The binder covers a stretch of target surface that runs from a charged, partly helical face to a loop region rich in arginine. The target is a zinc finger CGNR domain-containing protein from Rhodanobacteraceae, possibly a single domain of it, and the binder is a 78-residue minibinder with two helices. All structures and shifts in binding described here come from computer predictions, with nothing measured.

Target: MSLQPADIEVVGGRLCLDFVNTRHSHFDPQPRDYLGDYADLLRWAQDCVGALSPAQARRLARAARAHPRRTEATMAAARALRDRLYRVFEAAARGAAPDRADLDALNRALAEALAHRRLAPDAGWQWRWEPEDALELPLWQVLASAAEVLTGDDLSRLKQCPAPDGCGWLFYDVSKNRSRRWCSMRTCGNPAKVRRFQQRHRA

Starting binder: MKSSALDEALLEFVENLYWLIPQYYRKQLKKLSRKVFYYDDKGDTKKSEKYKKKYFKVLEKMSEVKKEYRKFEALFEQ

The two are predicted to dock like this:
Amino acid sequence: MSLQPADIEVVGGRLCLDFVNTRHSHFDPQPRDYLGDYADLLRWAQDCVGALSPAQARRLARAARAHPRRTEATMAAARALRDRLYRVFEAAARGAAPDRADLDALNRALAEALAHRRLAPDAGWQWRWEPEDALELPLWQVLASAAEVLTGDDLSRLKQCPAPDGCGWLFYDVSKNRSRRWCSMRTCGNPAKVRRFQQRHRA
Amino acid sequence: MKSSALDEALLEFVENLYWLIPQYYRKQLKKLSRKVFYYDDKGDTKKSEKYKKKYFKVLEKMSEVKKEYRKFEALFEQ
Repeated sequence: MSLQPADIEVVGGRLCLDFVNTRHSHFDPQPRDYLGDYADLLRWAQDCVGALSPAQARRLARAARAHPRRTEATMAAARALRDRLYRVFEAAARGAAPDRADLDALNRALAEALAHRRLAPDAGWQWRWEPEDALELPLWQVLASAAEVLTGDDLSRLKQCPAPDGCGWLFYDVSKNRSRRWCSMRTCGNPAKVRRFQQRHRA
Repeated sequence: MKSSALDEALLEFVENLYWLIPQYYRKQLKKLSRKVFYYDDKGDTKKSEKYKKKYFKVLEKMSEVKKEYRKFEALFEQ
């Protein structure tokens, strides 16, 4: 049975961390991927993390059907960004500098994304992304989120789940004492499920 | 089915509801998860389980709202 975006637990604490966590078990030799195509990306963005309204998701679905080559290119860019962000955040969580090539590519992607942000006075001043049917719009939101995390409050709150033999998910620990150890309430925070996972992977 | 001004108004209204209601639940889930992790770290199993039950109850409510929207969404995918 294939993984579906609705099955993913959303516990990263920031949009960009929830995005990198769409690939389960970065240490597993057979990593699971919750995002098989662009439709899964839209469903994840709308239903799982709430980054797209239903109207926005419908608009992007229409644009994707009209532009299949661009849609495939956007999904390839999404997977590349996900892997790059994981490496950057993993280094940041250790207090290390990221690979220069990853940082350079991240900065180029961020500059392109931010060029699409517009001030709009509708019902008060707000930011909008334009054009509204740009296939990359979910990635622009992820990139903005990543910049906020990396330049923001306290990178010591950025942590990687220590669960043996498989998790590696990233989360932003907003607990008062920075004491959160597990990424998940269902799996990594449940010792019985962790032991069963370990036993299945001993063979 | 999207041919009348009334149909357009109904779609927009339903979309606004399915934007706002899940966003409210997501804010509640975020607050509840912080309490679950806080009491788990403190070793207070009773309070951690209390907030975990509340977390999953809110998650179930949000899932039901999403299911209802998918039924409505199907009317406009033709």

Each design alters the binder's parent sequence, meaning the best one so far.

## Design 1

Q: What does K52L/K67R do in the second helix?

A: The pair is predicted to diminish binding, and the parent sequence stays. The binder's Lys52 only grazes target Met185, and its Lys67 has no lasting partner. The variant cannot be placed on the target with confidence, so contacts offer no explanation.

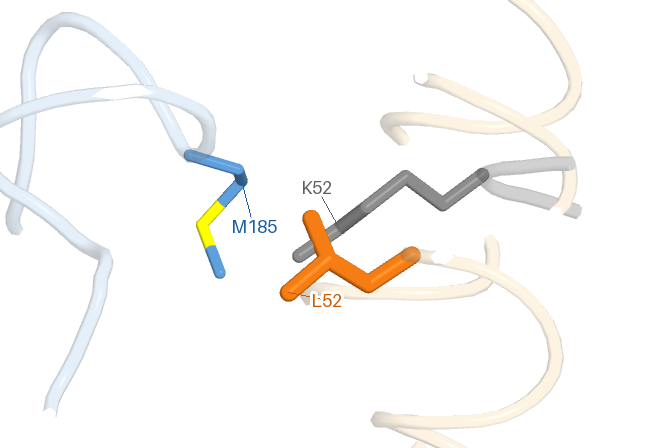
K52L near target Met185, with the old side chain in gray, the new one in orange and the target in blue. Dashes in these pictures mark polar contacts in a single prediction; the text follows the consensus of the predictions, so the two can differ.

## Design 2

Q: How does F37D/Y69V fare, with an aromatic ring replaced in each helix?

A: It gives a predicted loss and is dropped. In the parent sequence, Phe37 rests against target Arg180 and Met185, and Tyr69 against target Pro54. Smaller side chains may leave these surfaces uncovered, but the variant has no reliable placement, and neither change can be blamed individually.

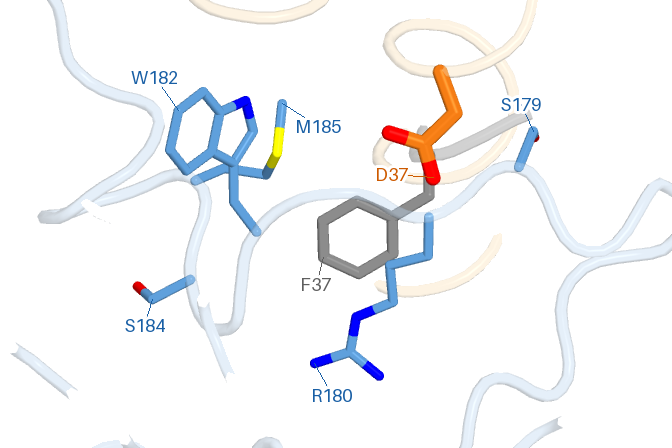
F37D beside target Arg180, Trp182 and Met185.

## Design 3

Q: What follows from L59F/S63K, which enlarges two side chains in the second helix?

A: Predicted binding stays about level, so the parent sequence stands. Binder Leu59 just brushes target Arg186, whereas Phe59 lies against target Ile8. Binder Ser63 has no steady contact, while Lys63 meets target Ala6 and forms a salt bridge with Asp7. Extra contacts do not guarantee a predicted gain.

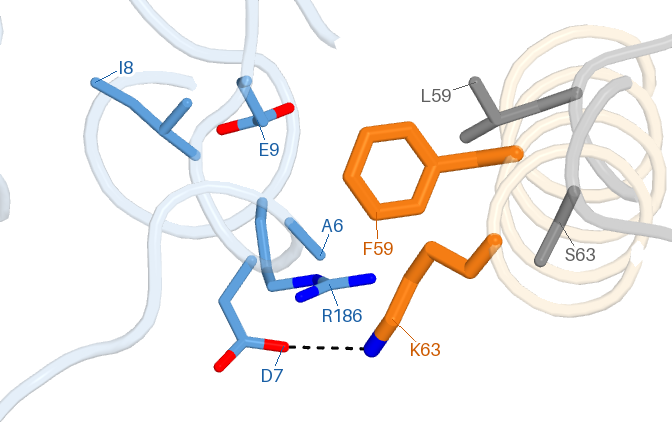
L59F/S63K with target Ala6, Asp7, Ile8, Glu9 and Arg186.

## Design 4

Q: Does K2Q, at the binder's amino terminus, matter?

A: The prediction is essentially unchanged, and the change is not kept. Neither lysine nor glutamine engages the target steadily from this loop, which probably explains why the charge counts for little.

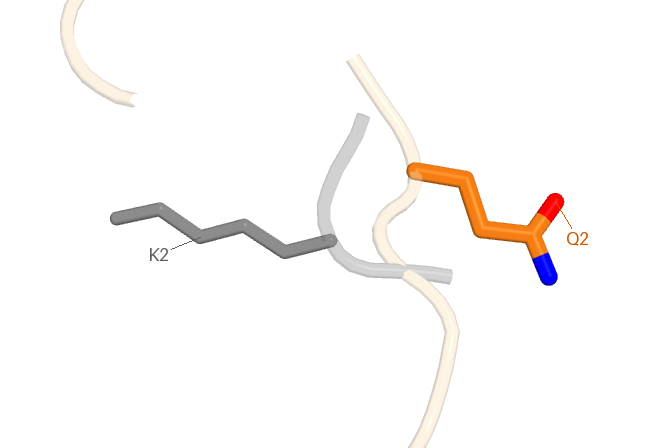
K2Q, with the old binder overlaid on the new pose and no target residue near enough to draw.

## Design 5

Q: What happens with S48M/Y69K?

A: The pair is predicted to boost binding, and both changes enter the parent sequence. Binder position 69 trades tyrosine's contact with target Pro54 for a lysine salt bridge to target Asp47. Position 48 has no steady contact before or after.

The binder also shifts. Its Trp19 gains hydrogen bonds to the backbone of target Gln46 and Leu52, while its Arg70 gives up a salt bridge to Asp47. Lysine's reach and positive charge plausibly suit that aspartate, though the two changes are not tested separately.

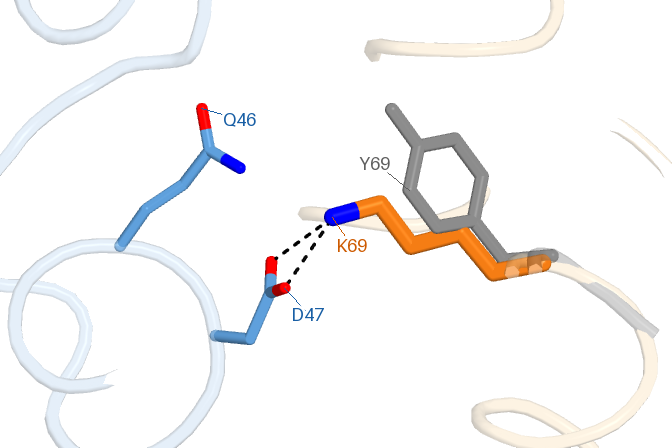
Y69K near target Gln46 and Asp47, with the old binder overlaid on the new pose.

## Design 6

Q: What is the effect of W19M in the first helix?

A: A large predicted loss results, and the parent sequence keeps its tryptophan. Binder Trp19 lies across target Gln46, Leu52, Ser53 and Pro54 and makes two hydrogen bonds to target backbone. With methionine, no dependable pose emerges. A flexible chain seems a poor substitute for a flat ring on this patch.

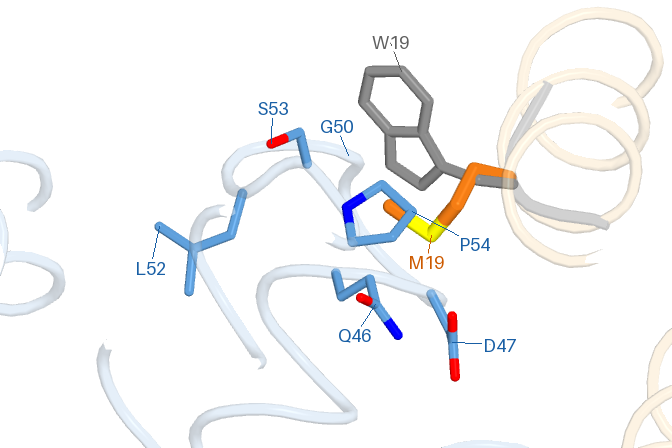
W19M near target Gln46, Leu52, Ser53 and Pro54, with the variant overlaid on the earlier pose.

## Design 7

Q: How does the more hydrophobic R34L/V36I compare?

A: It is predicted to diminish binding and is set aside. Binder Arg34 hardly reaches target Val174, while Leu34 settles against both Val174 and Ser175. Binder Ile36 meets target Met185 just as valine does. Elsewhere, binder Arg26 loses touch with target Val49, and binder Tyr55 with Met185, which may outweigh the local additions.

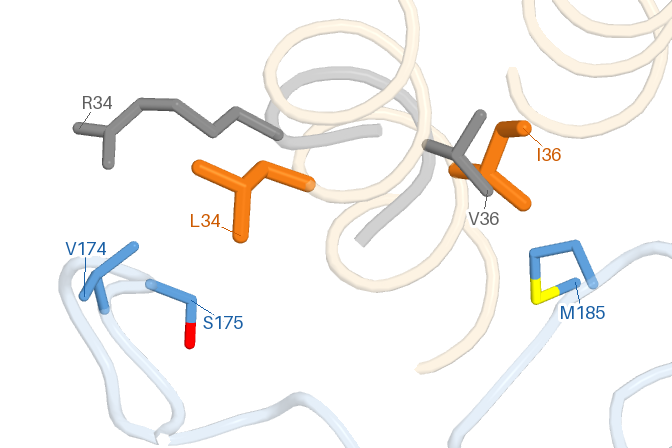
R34L/V36I with target Val174, Ser175 and Met185.

## Design 8

Q: What does F37H do on its own?

A: Histidine brings a predicted gain and joins the parent sequence. Binder Phe37 sits against target Arg180, Trp182 and Met185. His37 keeps the first two contacts and adds a hydrogen bond to Arg180, while binder Lys52 gains one to the backbone of target Gly189. The site appears to suit a ring that can both pack and hydrogen-bond.

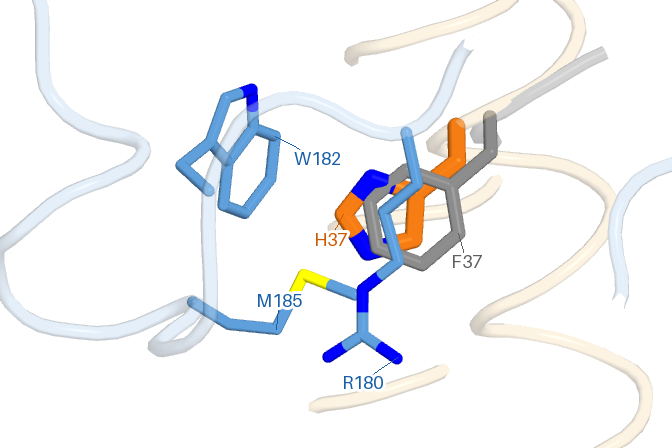
F37H with target Arg180, Trp182 and Met185.

## Design 9

Q: What comes of L11F/L59F, one new ring in each helix?

A: Together they are predicted to boost binding, and both are carried forward. Binder position 11 goes from no steady contact to a light touch on target Arg58. Binder Phe59 presses against target Glu9 and Arg186, where leucine only skims the arginine. Binder His37 also picks up target Met185, and binder Lys69 hydrogen-bonds to target Gln46.

Phe59 may fill its space better, but it brings no predicted gain alongside S63K in Design 3, so the credit stays with the pair.

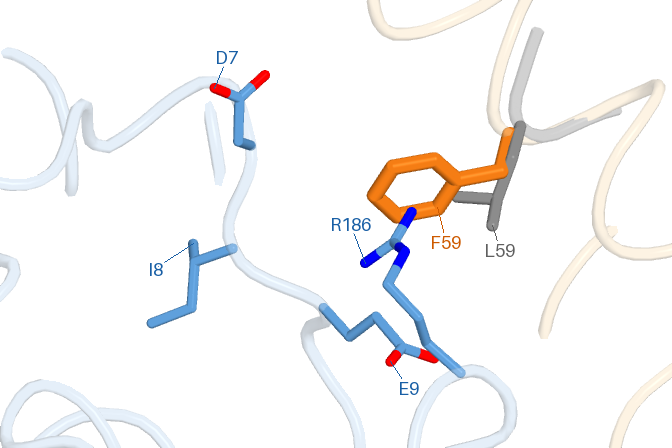
L59F with target Asp7, Ile8, Glu9 and Arg186.

## Design 10

Q: What happens when K67R returns without K52L?

A: Predicted binding hardly moves, and lysine stays. Neither side chain holds a target contact in this comparison. That points toward K52L as the source of the predicted loss in Design 1, although the parent sequence has since changed.

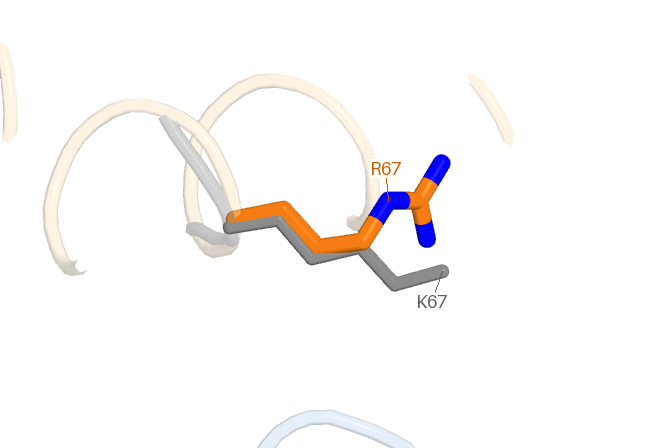
K67R, with no target residue close enough to draw.

## Design 11

Q: How does the binder respond to S3H/P22F?

A: The result is a predicted gain, making this the new parent sequence. Binder position 3 stays clear of the target. Binder Pro22 scarcely meets target Asp47, whereas Phe22 lies against it. Binder Glu12 and Glu15 now rest on target Arg58, while binder Trp19 loses both hydrogen bonds to target backbone.

Phenylalanine offers more surface, and removing a proline may steady the first helix. Either could contribute, though P22F is never tested alone.

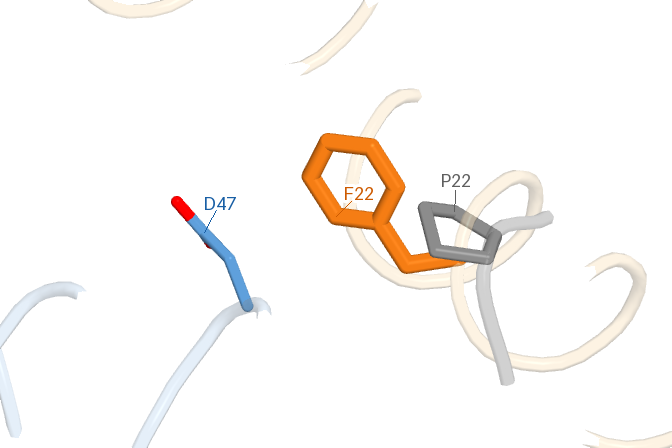
P22F beside target Asp47.

## Design 12

Q: What about S33P/H37N, both in the first helix?

A: These changes are predicted to diminish binding, so neither is kept. Binder Ser33 lightly touches target Met185, and Pro33 has no steady contact. Binder Asn37 retains none of histidine's contacts with target Arg180, Trp182 and Met185. The binder shifts, and its Asp40 parts from target Arg181 and Trp182.

Both designs lacking a ring at position 37 show predicted losses, but each carries a second change. Here, proline could also be distorting the helix.

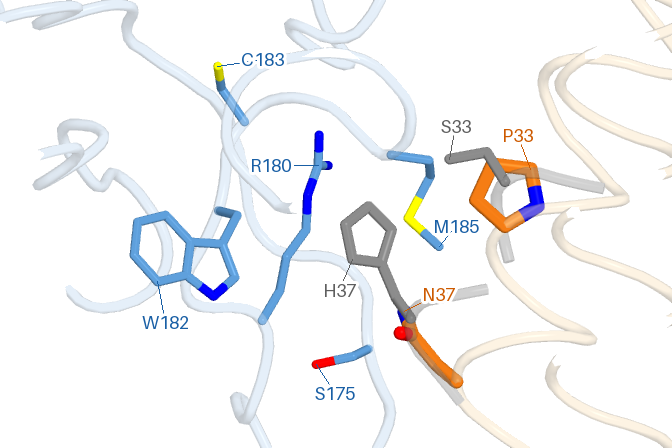
S33P/H37N near target Arg180, Trp182 and Met185.

## Design 13

Q: Where does W19Y/M48S leave the binder?

A: There is no clear predicted gain or loss, and the parent sequence is retained. Binder Trp19 spans target Gln46, Gly50, Leu52, Ser53 and Pro54, while Tyr19 keeps only Pro54. Binder Met48 by now touches target Pro191, a contact that serine gives up. A smaller ring over Pro54 may be enough.

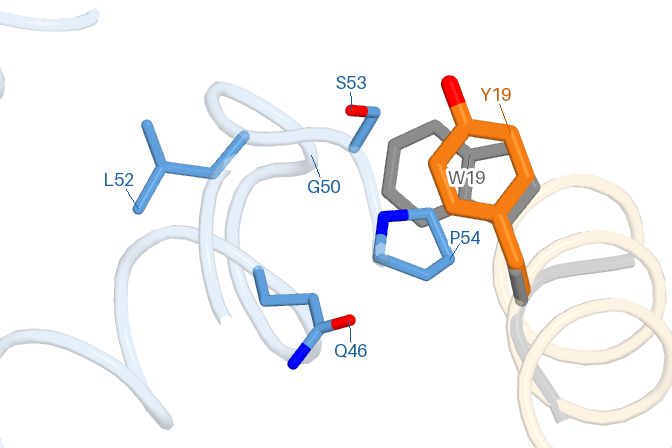
W19Y with target Gln46, Gly50, Leu52, Ser53 and Pro54.

## Design 14

Q: What does trimming a side chain with D40A do?

A: Binding is predicted to stay much the same, and the change is not adopted. Binder Asp40 forms a salt bridge with target Arg181 and a hydrogen bond with Trp182, whereas alanine merely brushes Trp182. These polar bonds may do little more than repay the cost of shedding water.

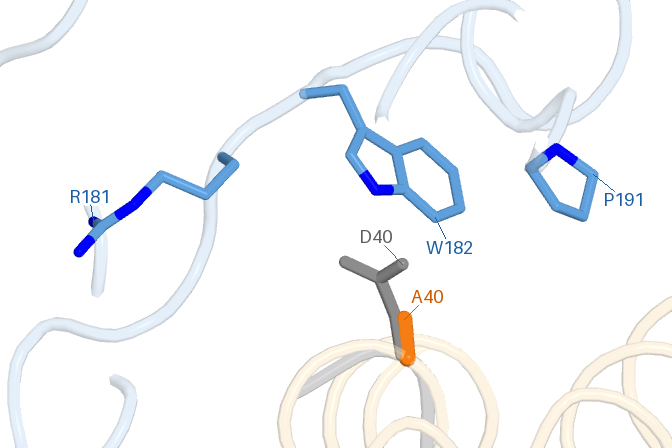
D40A near target Arg181, Trp182 and Pro191.

## Design 15

Q: How does W19F compare with the parent sequence?

A: It is about even in predicted binding, and tryptophan remains. Binder Phe19 holds target Ser53 and Pro54 but lets go of Gln46, Gly50 and Leu52. Since tyrosine is also tolerated and methionine, in an earlier parent sequence, is not, the aromatic ring seems to matter more than its size or hydrogen bonding.

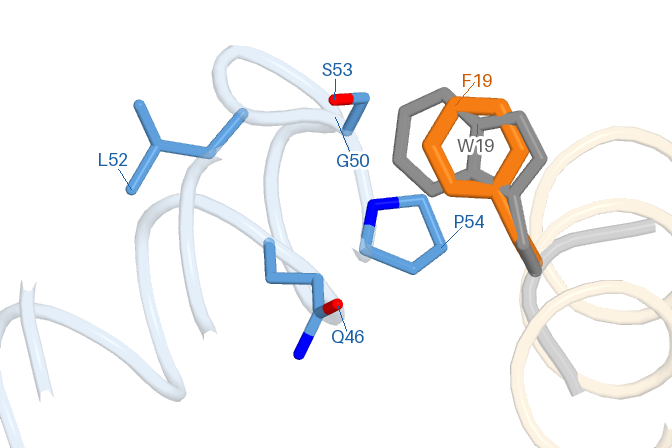
W19F with target Gln46, Gly50, Leu52, Ser53 and Pro54.

## What the predictions favor

Design 11 is the best overall. It carries S3H/L11F/P22F/F37H/S48M/L59F/Y69K and shows a large predicted gain over the start, with a confidently modelled interface.

Final binder: MKHSALDEALFEFVENLYWLIFQYYRKQLKKLSRKVHYYDDKGDTKKMEKYKKKYFKVFEKMSEVKKEKRKFEALFEQ

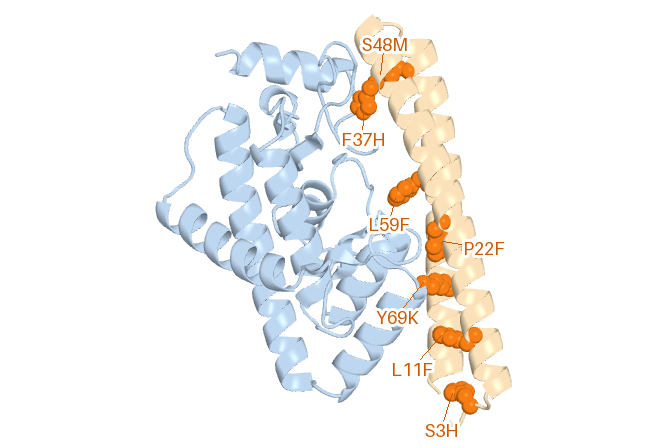
The final complex, with the target in pale blue, the binder in pale orange and side chains that differ from the start as orange spheres.

The predictions most clearly favor two rings on the binder: an aromatic at position 19 over target Pro54, and histidine at 37 against target Arg180, Trp182 and Met185. With less certainty, because they arrive in paired changes, they favor Lys69 and Phe22 at target Asp47, and Phe59 along target Asp7 to Glu9. Binder Glu12 and Glu15 also form salt bridges with target Arg58, though neither is tested.

Binder positions 2, 40 and 67 tolerate the changes tried. The predictions argue most strongly against methionine at 19, and more tentatively against small, ringless side chains at 37, proline at 33, leucine at 52, valine at 69 and the hydrophobic pair R34L/V36I.